# Mutating a nanobody against a Winogradskyella rhodanese-like protein

The starting design is a 124-residue nanobody directed at a rhodanese-like domain-containing protein from Winogradskyella. All structures and outcomes here are computed, and none has been confirmed by experiment.

Target sequence: MGLLDILFGKKTNSIETYLDNDAIVLDVRTQKEFDAFHFENVVHIPISELKSRVNEVKQRNKPVIAHCKSGVRSARAVSILKANGIDAINGGGLPAMQNVLQ

Starting design: QVQLVESGGGLVQAGGSLTLSCVASGRNLRRYTIGWFRQAPGKEREFVAAINWRFGRINYADSVKGRFTISRDDAKNTVYLQMNSLKPEETAVYYCAAVNVYIPPTREENYRYWGQGTQVTVSS

Co-folded model of the target and the binder:
């Protein structure tokens, strides 16, 4: 968070900034939740598998927006990703993501 | 935020070919899937094809698969729909439209930005 965030970030959604910089969207919900509904073109790795599969995300060499149903699992996902050197933010739950992607 | 202008419509004989263009302008065009829809007189608007070049995804309606090709030219911010072996029932107004790459591209109600349309008339 620097001067550029102040000049632009007061009026700019952080999720939108990540989308503008070619971020991938990572859905960390269960397979059952994903099969019932999911956004197009997302990477899907359930939170329970993310630690062991984190290199699949790292090799994409892009910022990450993690999302889940309510935002709790995606907060954990962000912690795991950052611990592995991946630039990541919490995209929150389905309503937050739906609003940003409209 | 995104403006779309179609061109290339016209009159063509059955069995003929026509290429439509959709020029996009706006910020961060890579956020969007560009889709083509068509509306024949008295009919509902229907999905034809879409391209999501950011992730390499192309979709076609079953009725056009094998005859139509969607492509894009990044330098010109233009999406093309090459329509071969045209049939009289494909007479319609053709629209290009844009939707976020993370939203399903085949349902018209998902699309926020629309062009004004270009008429294609296929005569026998």
């Amino acid at each position: 968070m620097g001067l550029l965030d102040i000049l632009f970030g007061k009026k700019t959604n952080s999720i939108e900034t990540y989308l503008d910089n070619d971020a991938i969207v990572l859905d960390v919900r269960t397979q059952k939740e994903f099969d019932a509904f999911h956004f197009e073109n997302v990477v899907h790795i359930p939170i329970s598998e993310l630690k062991s599969r984190v290199n699949e995300v790292k090799q994409r060499n892009k910022p990450v927006i993690a999302h889940c149903k309510s935002g709790v699992r995606s907060a954990r996902a962000v912690s795991i990703l950052k611990a592995n050197g991946i630039d990541a933010i919490n995209g929150g739950g389905l309503p937050a993501m739906q609003n940003v992607l409209q | 935020q995104v403006q779309l202008v179609e061109s290339g419509g016209g009159l063509v004989q059955a069995g003929g070919s026509l290429t439509l263009s959709c020029v996009a302008s706006g910020r961060n065009l890579r956020r969007y899937t560009i889709g083509w829809f068509r509306q024949a007189p008295g009919k509902e608007r229907e999905f034809v094809a879409a391209i999501n070049w950011r992730f390499g995804r192309i979709n076609y309606a079953d009725s056009v698969k094998g005859r139509f090709t969607i492509s894009r030219d990044d330098a010109k911010n233009t999406v093309y729909l090459q329509m071969n072996s045209l049939k009289p029932e494909e007479t319609a107004v053709y629209y290009c439209a844009a939707v976020n790459v993370y939203i399903p591209p085949t349902r018209e109600e998902n699309y926020r930005y629309w062009g004004q349309g270009t008429q294609v008339t296929v005569s026998s």

Numbering is sequential along each chain, with no antibody scheme. The binder's CDR1 residues N28 and R31 meet D20 on a target helix. In CDR2, R54 holds the target loop at D22 and A23, while F55 and R57 reach the loop bearing E40 and N41. CDR3 lies along that second loop and extends to target V25 and L101.

Each mutant is compared with the parent sequence, the best design so far. Mutated residues are always the binder's, and the residues they touch are the target's.

## N52S+Y102H

N52 in CDR2 grazes N41. Y102 in CDR3 packs against V25, N41, V42 and L101 and pairs its backbone with E40's. Tell me if N52S+Y102H compromises predicted binding.

Result: It doesn't; it strengthens it, and this becomes the parent sequence. S52 makes no steady contact. H102 gives up V42 but adds hydrogen bonds to the backbone of E40 and N41. Binder R31 gains L19, and R54 loses its salt bridge. A compact, polar ring may suit this loop edge, though the two mutations share the credit.

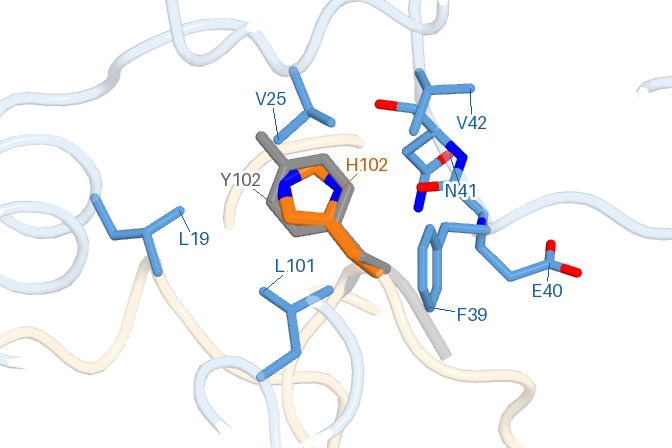
Y102H near target V25, E40, N41 and L101, with the old side chain gray, the new one orange and target residues blue. Each close-up shows one of several predicted models, with close polar atoms joined by dashes; the text goes by what most predictions agree on, which may be fewer bonds.

## P104R

P104 in CDR3 rests against E40. Does P104R reduce predicted binding to the target?

Result: No, it increases it, and the mutation is kept. R104 only brushes E40, so contacts don't explain the gain. Removing proline may let the loop settle more comfortably.

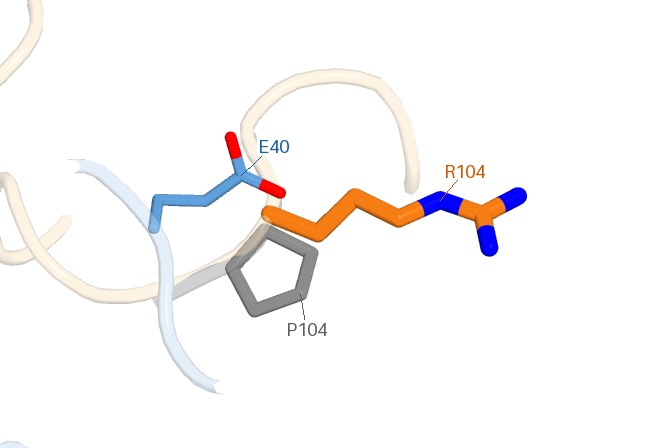
P104R beside target E40.

## R57H

R57 in CDR2 hydrogen-bonds to N41. Should the R57H mutant be expected to bind worse than the parent sequence?

Result: No, about the same, so R57 stays. Histidine keeps the hydrogen bond, and arginine's length and charge seem dispensable here.

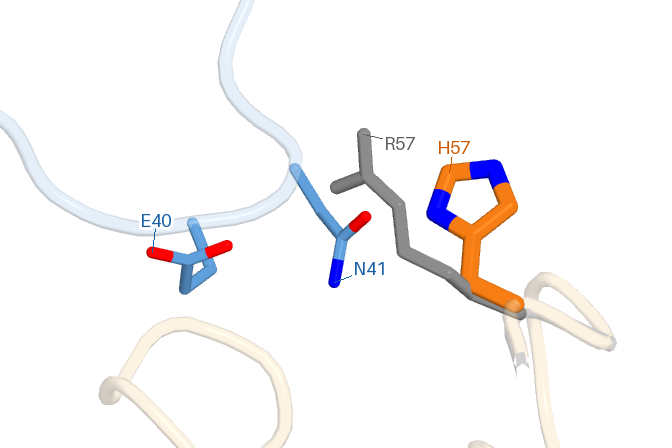
R57H with target E40 and N41.

## R54H+R112M

R54 lies against D22 and hydrogen-bonds to the backbone of D22 and A23. R112 in CDR3 packs against Q102 and bonds to its backbone. Tell me if R54H+R112M compromises modelled binding.

Result: Yes, it is compromised, and the mutant is dropped. H54 bonds only to D22, and M112 keeps just the packing. Binder R31 also loses its packing on D20, and R57 its bond to N41. The arginines' reach to backbone oxygens is probably missed.

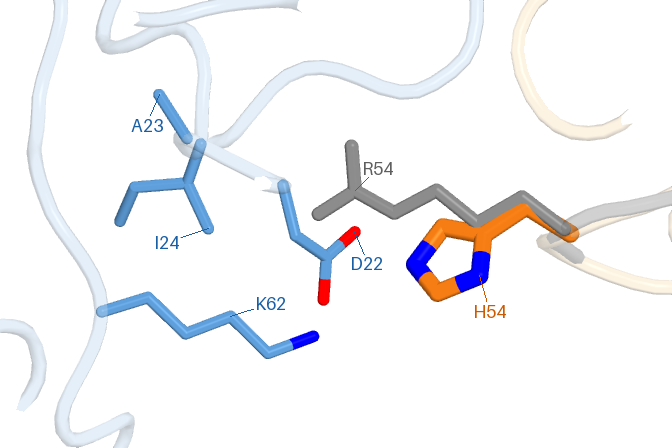
R54H near target D22 and A23.

## H102Y+R104P

H102 packs against V25, N41 and L101 and bonds to the E40–N41 backbone, while R104 skims E40. Does restoring the starting residues with H102Y+R104P reduce predicted binding?

Result: Yes, it reduces it, so H102 and R104 stay. Tyrosine adds L19 and V42, and proline rests on E40 again, but histidine's extra hydrogen bonds disappear, as does binder R31's packing on L19 and D20. Wider packing in CDR3 apparently fails to compensate.

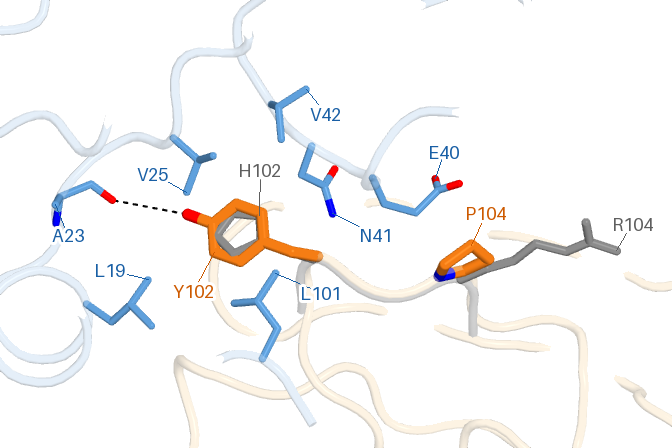
H102Y+R104P with target L19, V25, E40, N41, V42 and L101.

## I58T

I58 in CDR2 has no steady contact with the target. Is the I58T mutant expected to bind worse than the parent sequence?

Result: No, about the same, and the parent sequence stands. Threonine makes no steady contact either, which likely explains the tolerance. Binder R31 loses its packing on D20 at no evident cost.

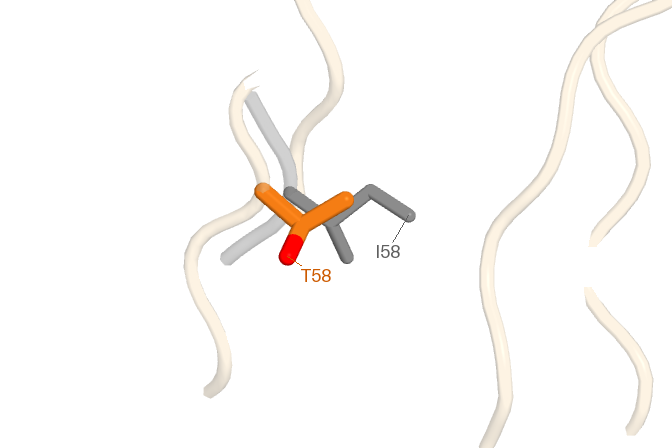
I58T, with no target residue close enough to draw.

## R54Q+R112L

R54 bonds to the backbone of D22 and A23, and R112 to that of Q102. Tell me if R54Q+R112L compromises predicted binding.

Result: Yes, it does, and both arginines stay. Q54 merely rests on D22, and L112 hardly reaches Q102. Lost backbone bonds and positive charge are plausible causes, though the positions cannot be separated.

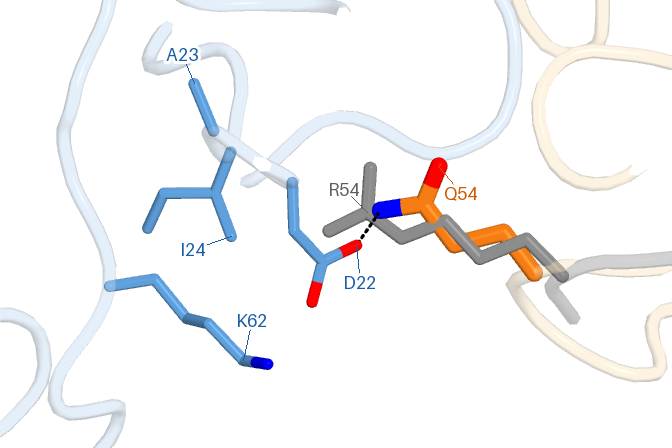
R54Q near target D22 and A23.

## W53M+G56P+I58T+N100S

W53, G56 and I58 in CDR2 make no steady target contact. N100 in CDR3 packs against L101 and bonds to its backbone. Does W53M+G56P+I58T+N100S reduce predicted binding?

Result: No, it increases it, and all four mutations enter the parent sequence. The new CDR2 residues remain out of steady contact, S100 only grazes L101, and binder P105 leaves E40. Contacts don't account for the gain. Loop shape might, since proline stiffens a backbone, but no single mutation can be credited.

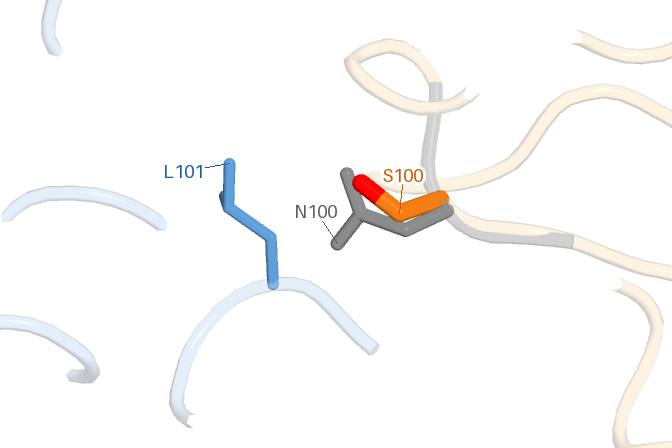
N100S beside target L101.

## F55L+V101T+I103G+P105K

F55 packs against N41, and V101 makes a backbone hydrogen bond with it. I103 sits against F39 and L101, while P105 has no steady contact. Should F55L+V101T+I103G+P105K be expected to bind worse than the parent sequence?

Result: Yes, far worse, and it is discarded. No reliable pose emerges, so new contacts are unknown. Glycine removes the side chain that covered a hydrophobic patch and may loosen CDR3, but any of the four could contribute.

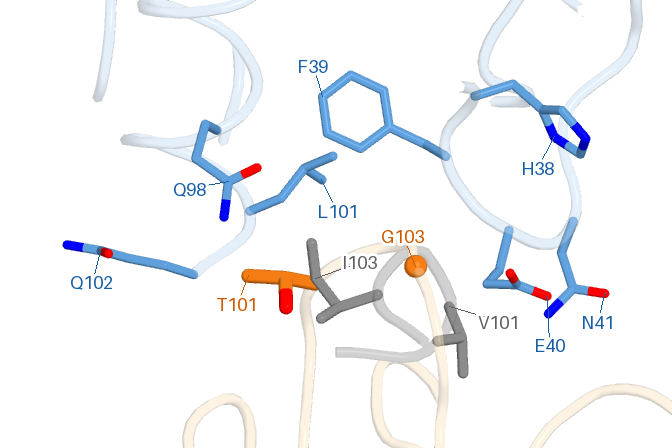
I103G and V101T laid onto the parent sequence's pose, near target F39, N41 and L101.

## R57S

R57 still hydrogen-bonds to N41. Tell me if R57S compromises predicted binding.

Result: No, it is intact, and the parent sequence is unchanged. Serine scarcely touches N41, so this hydrogen bond appears to contribute little.

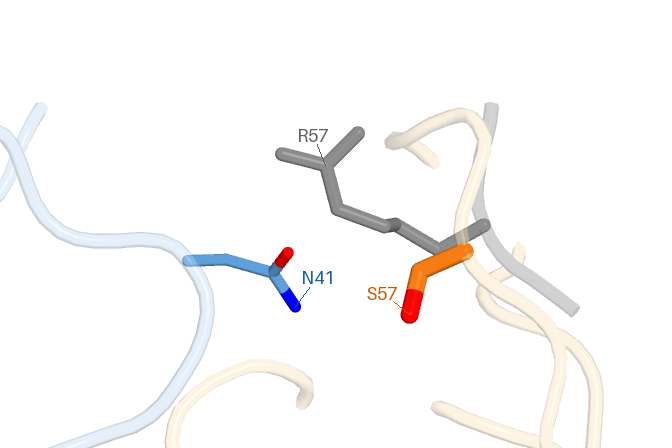
R57S beside target N41.

## R31A+F55K+V101M+I103L

R31 forms salt bridges with E16 and D20 and packs against L19 and D20. F55 and V101 meet N41, and I103 meets F39 and L101. Does R31A+F55K+V101M+I103L reduce predicted binding?

Result: Yes, greatly, and the mutant is set aside with its placement uncertain. Alanine cannot pair with the acidic helix, and the other mutations may disturb the fit around N41 and F39.

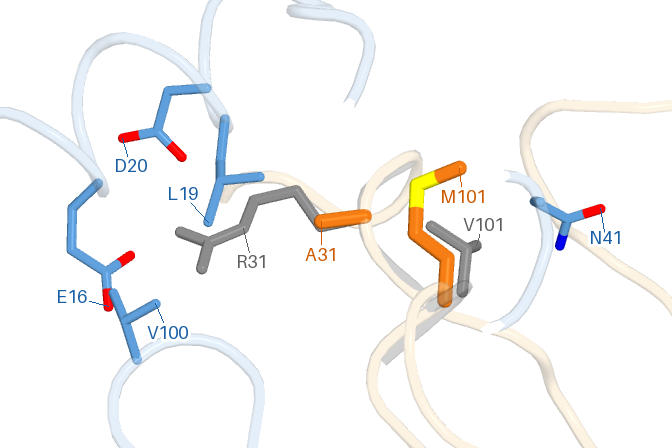
R31A and V101M laid onto the parent sequence's pose, near target E16, L19, D20 and N41.

## N28S+R30V+S100T+R112Y

In CDR1, N28 packs against D20 and hydrogen-bonds to it, backbone included, while R30 forms a salt bridge with D22. S100 and R112 lightly touch L101 and Q102, respectively. Is N28S+R30V+S100T+R112Y expected to bind worse than the parent sequence?

Result: Yes, much worse, with no dependable pose, and it is dropped. Serine has less reach than asparagine and valine has no charge, so CDR1 may lose its hold on the aspartates. The CDR3 mutations could also matter.

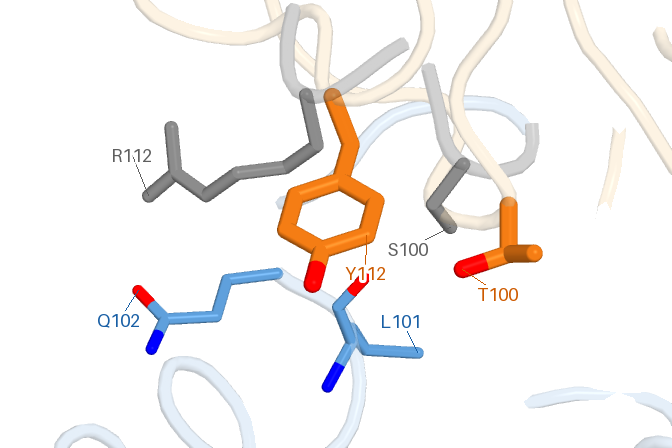
R112Y and S100T laid onto the parent sequence's pose, near target L101 and Q102.

## R54Y+R57W

R54 holds the backbone of D22 and A23, and R57 bonds to N41. Tell me if R54Y+R57W compromises modelled binding.

Result: Yes, severely, and neither mutation is kept. Y54 bonds to K62 instead, and W57 just brushes N41. In the binder's CDR1, R27 packs against D20, and N28 trades a bond to D20 for one to L19's backbone. Since position 57 tolerates histidine and serine, suspicion falls on losing R54, although tryptophan's bulk may also hurt.

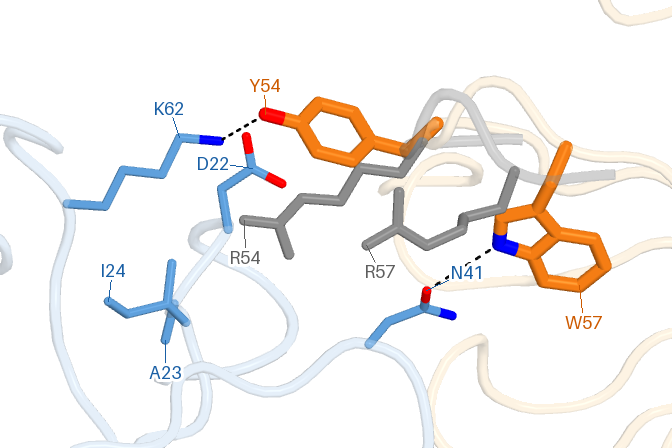
R54Y+R57W with target D22, A23, N41 and K62.

## R104S

R104 makes only glancing contact with E40. Does R104S reduce predicted binding?

Result: No, it holds, and R104 stays. Serine touches E40 just as lightly, and binder N28 loses a hydrogen bond to D20 without evident penalty. The earlier gain from P104R therefore probably owes more to removing proline than to adding charge.

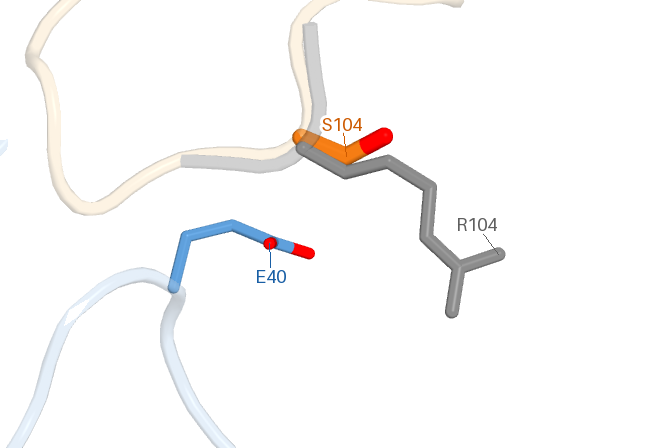
R104S beside target E40.

## N28I+R31S+R54F+I103L

N28 bonds to D20, R31 pairs with E16 and D20, R54 holds D22 and A23, and I103 packs against F39 and L101. Should N28I+R31S+R54F+I103L be expected to bind worse than the parent sequence?

Result: Yes, far worse, and it is rejected with no trustworthy pose. Isoleucine and phenylalanine side chains cannot donate hydrogen bonds, and serine is short and neutral, so the acidic patch likely loses its partners. The share of I103L is unknown.

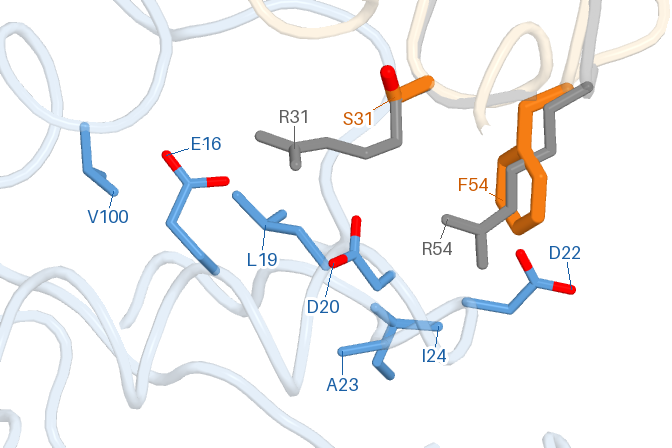
R31S and R54F laid onto the parent sequence's pose, near target E16, D20, D22 and A23.

## S100P+V101I

S100 grazes L101, and V101 makes a backbone hydrogen bond with N41. Tell me if S100P+V101I compromises predicted binding.

Result: Yes, badly; the pose is unresolved and the parent sequence remains. Proline may bend CDR3 away from the target loop, or the larger isoleucine may crowd it.

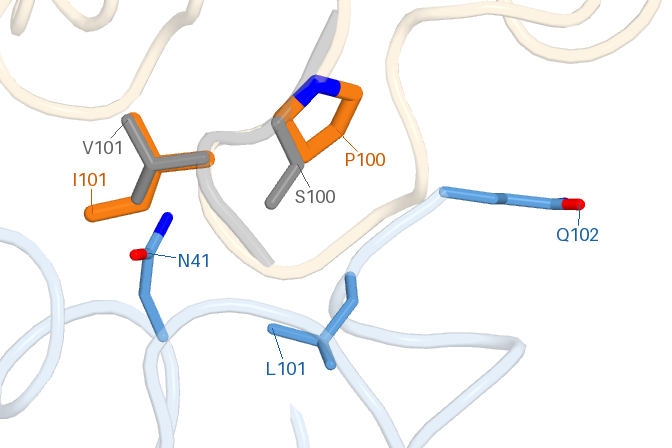
V101I and S100P laid onto the parent sequence's pose, near target N41, L101 and Q102.

## R54K+I103R

R54 bonds to the backbone of D22 and A23, and I103 lies against F39 and L101. Does R54K+I103R reduce predicted binding?

Result: Yes, it reduces it, and the mutant is dropped. K54 forms a salt bridge with D22 but loses the backbone bonds. R103 keeps the packing and bonds to L101's backbone, while binder S100 and R112 gain contact with Q102. Charge alone may not replace arginine's forked hydrogen-bonding tip at 54, or the hydrophobic patch may disfavor a charge at 103.

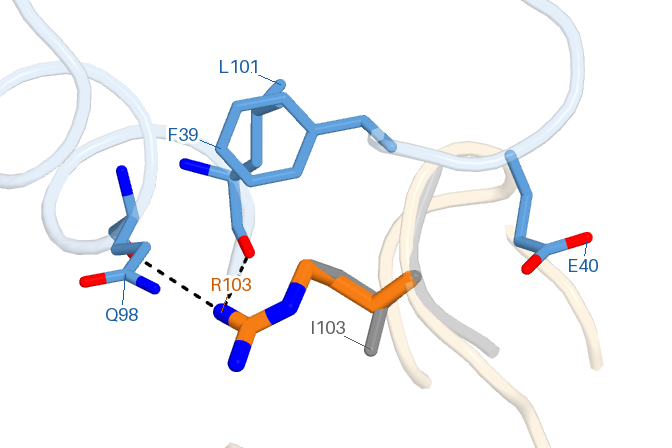
I103R near target F39 and L101.

## The best design

The best design carries N52S+W53M+G56P+I58T+N100S+Y102H+P104R. It has a confidently modelled interface and is predicted to bind far better than the start.

Final sequence: QVQLVESGGGLVQAGGSLTLSCVASGRNLRRYTIGWFRQAPGKEREFVAAISMRFPRTNYADSVKGRFTISRDDAKNTVYLQMNSLKPEETAVYYCAAVSVHIRPTREENYRYWGQGTQVTVSS

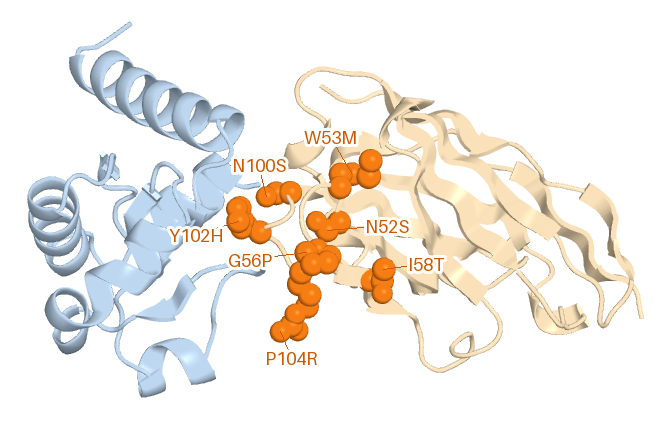
The whole final complex, with the target pale blue, the binder pale orange and side chains that differ from the start as orange spheres.

## What this target wants

The predictions favor positive charges and hydrogen-bond donors facing the target's acidic E16, D20 and D22. The binder supplies R27, N28, R30 and R31, along with R54, which reaches the backbone of D22 and A23. Every mutant replacing R54 fares worse, though each carries other mutations too.

Around target F39 to N41, V25 and L101, they favor the binder's aromatic F55, V101 with its backbone bond, the hydrogen-bonding ring of H102 and hydrophobic I103. Support for these also comes from combined mutations. Binder position 57 accepts arginine, histidine or serine, 58 accepts isoleucine or threonine, and 104 accepts arginine or serine.

The predictions argue against proline at binder position 104, stripping polar groups from CDR1, and mutating several interface residues around 100 to 103 together. Extra contacts alone do not guarantee better predicted binding.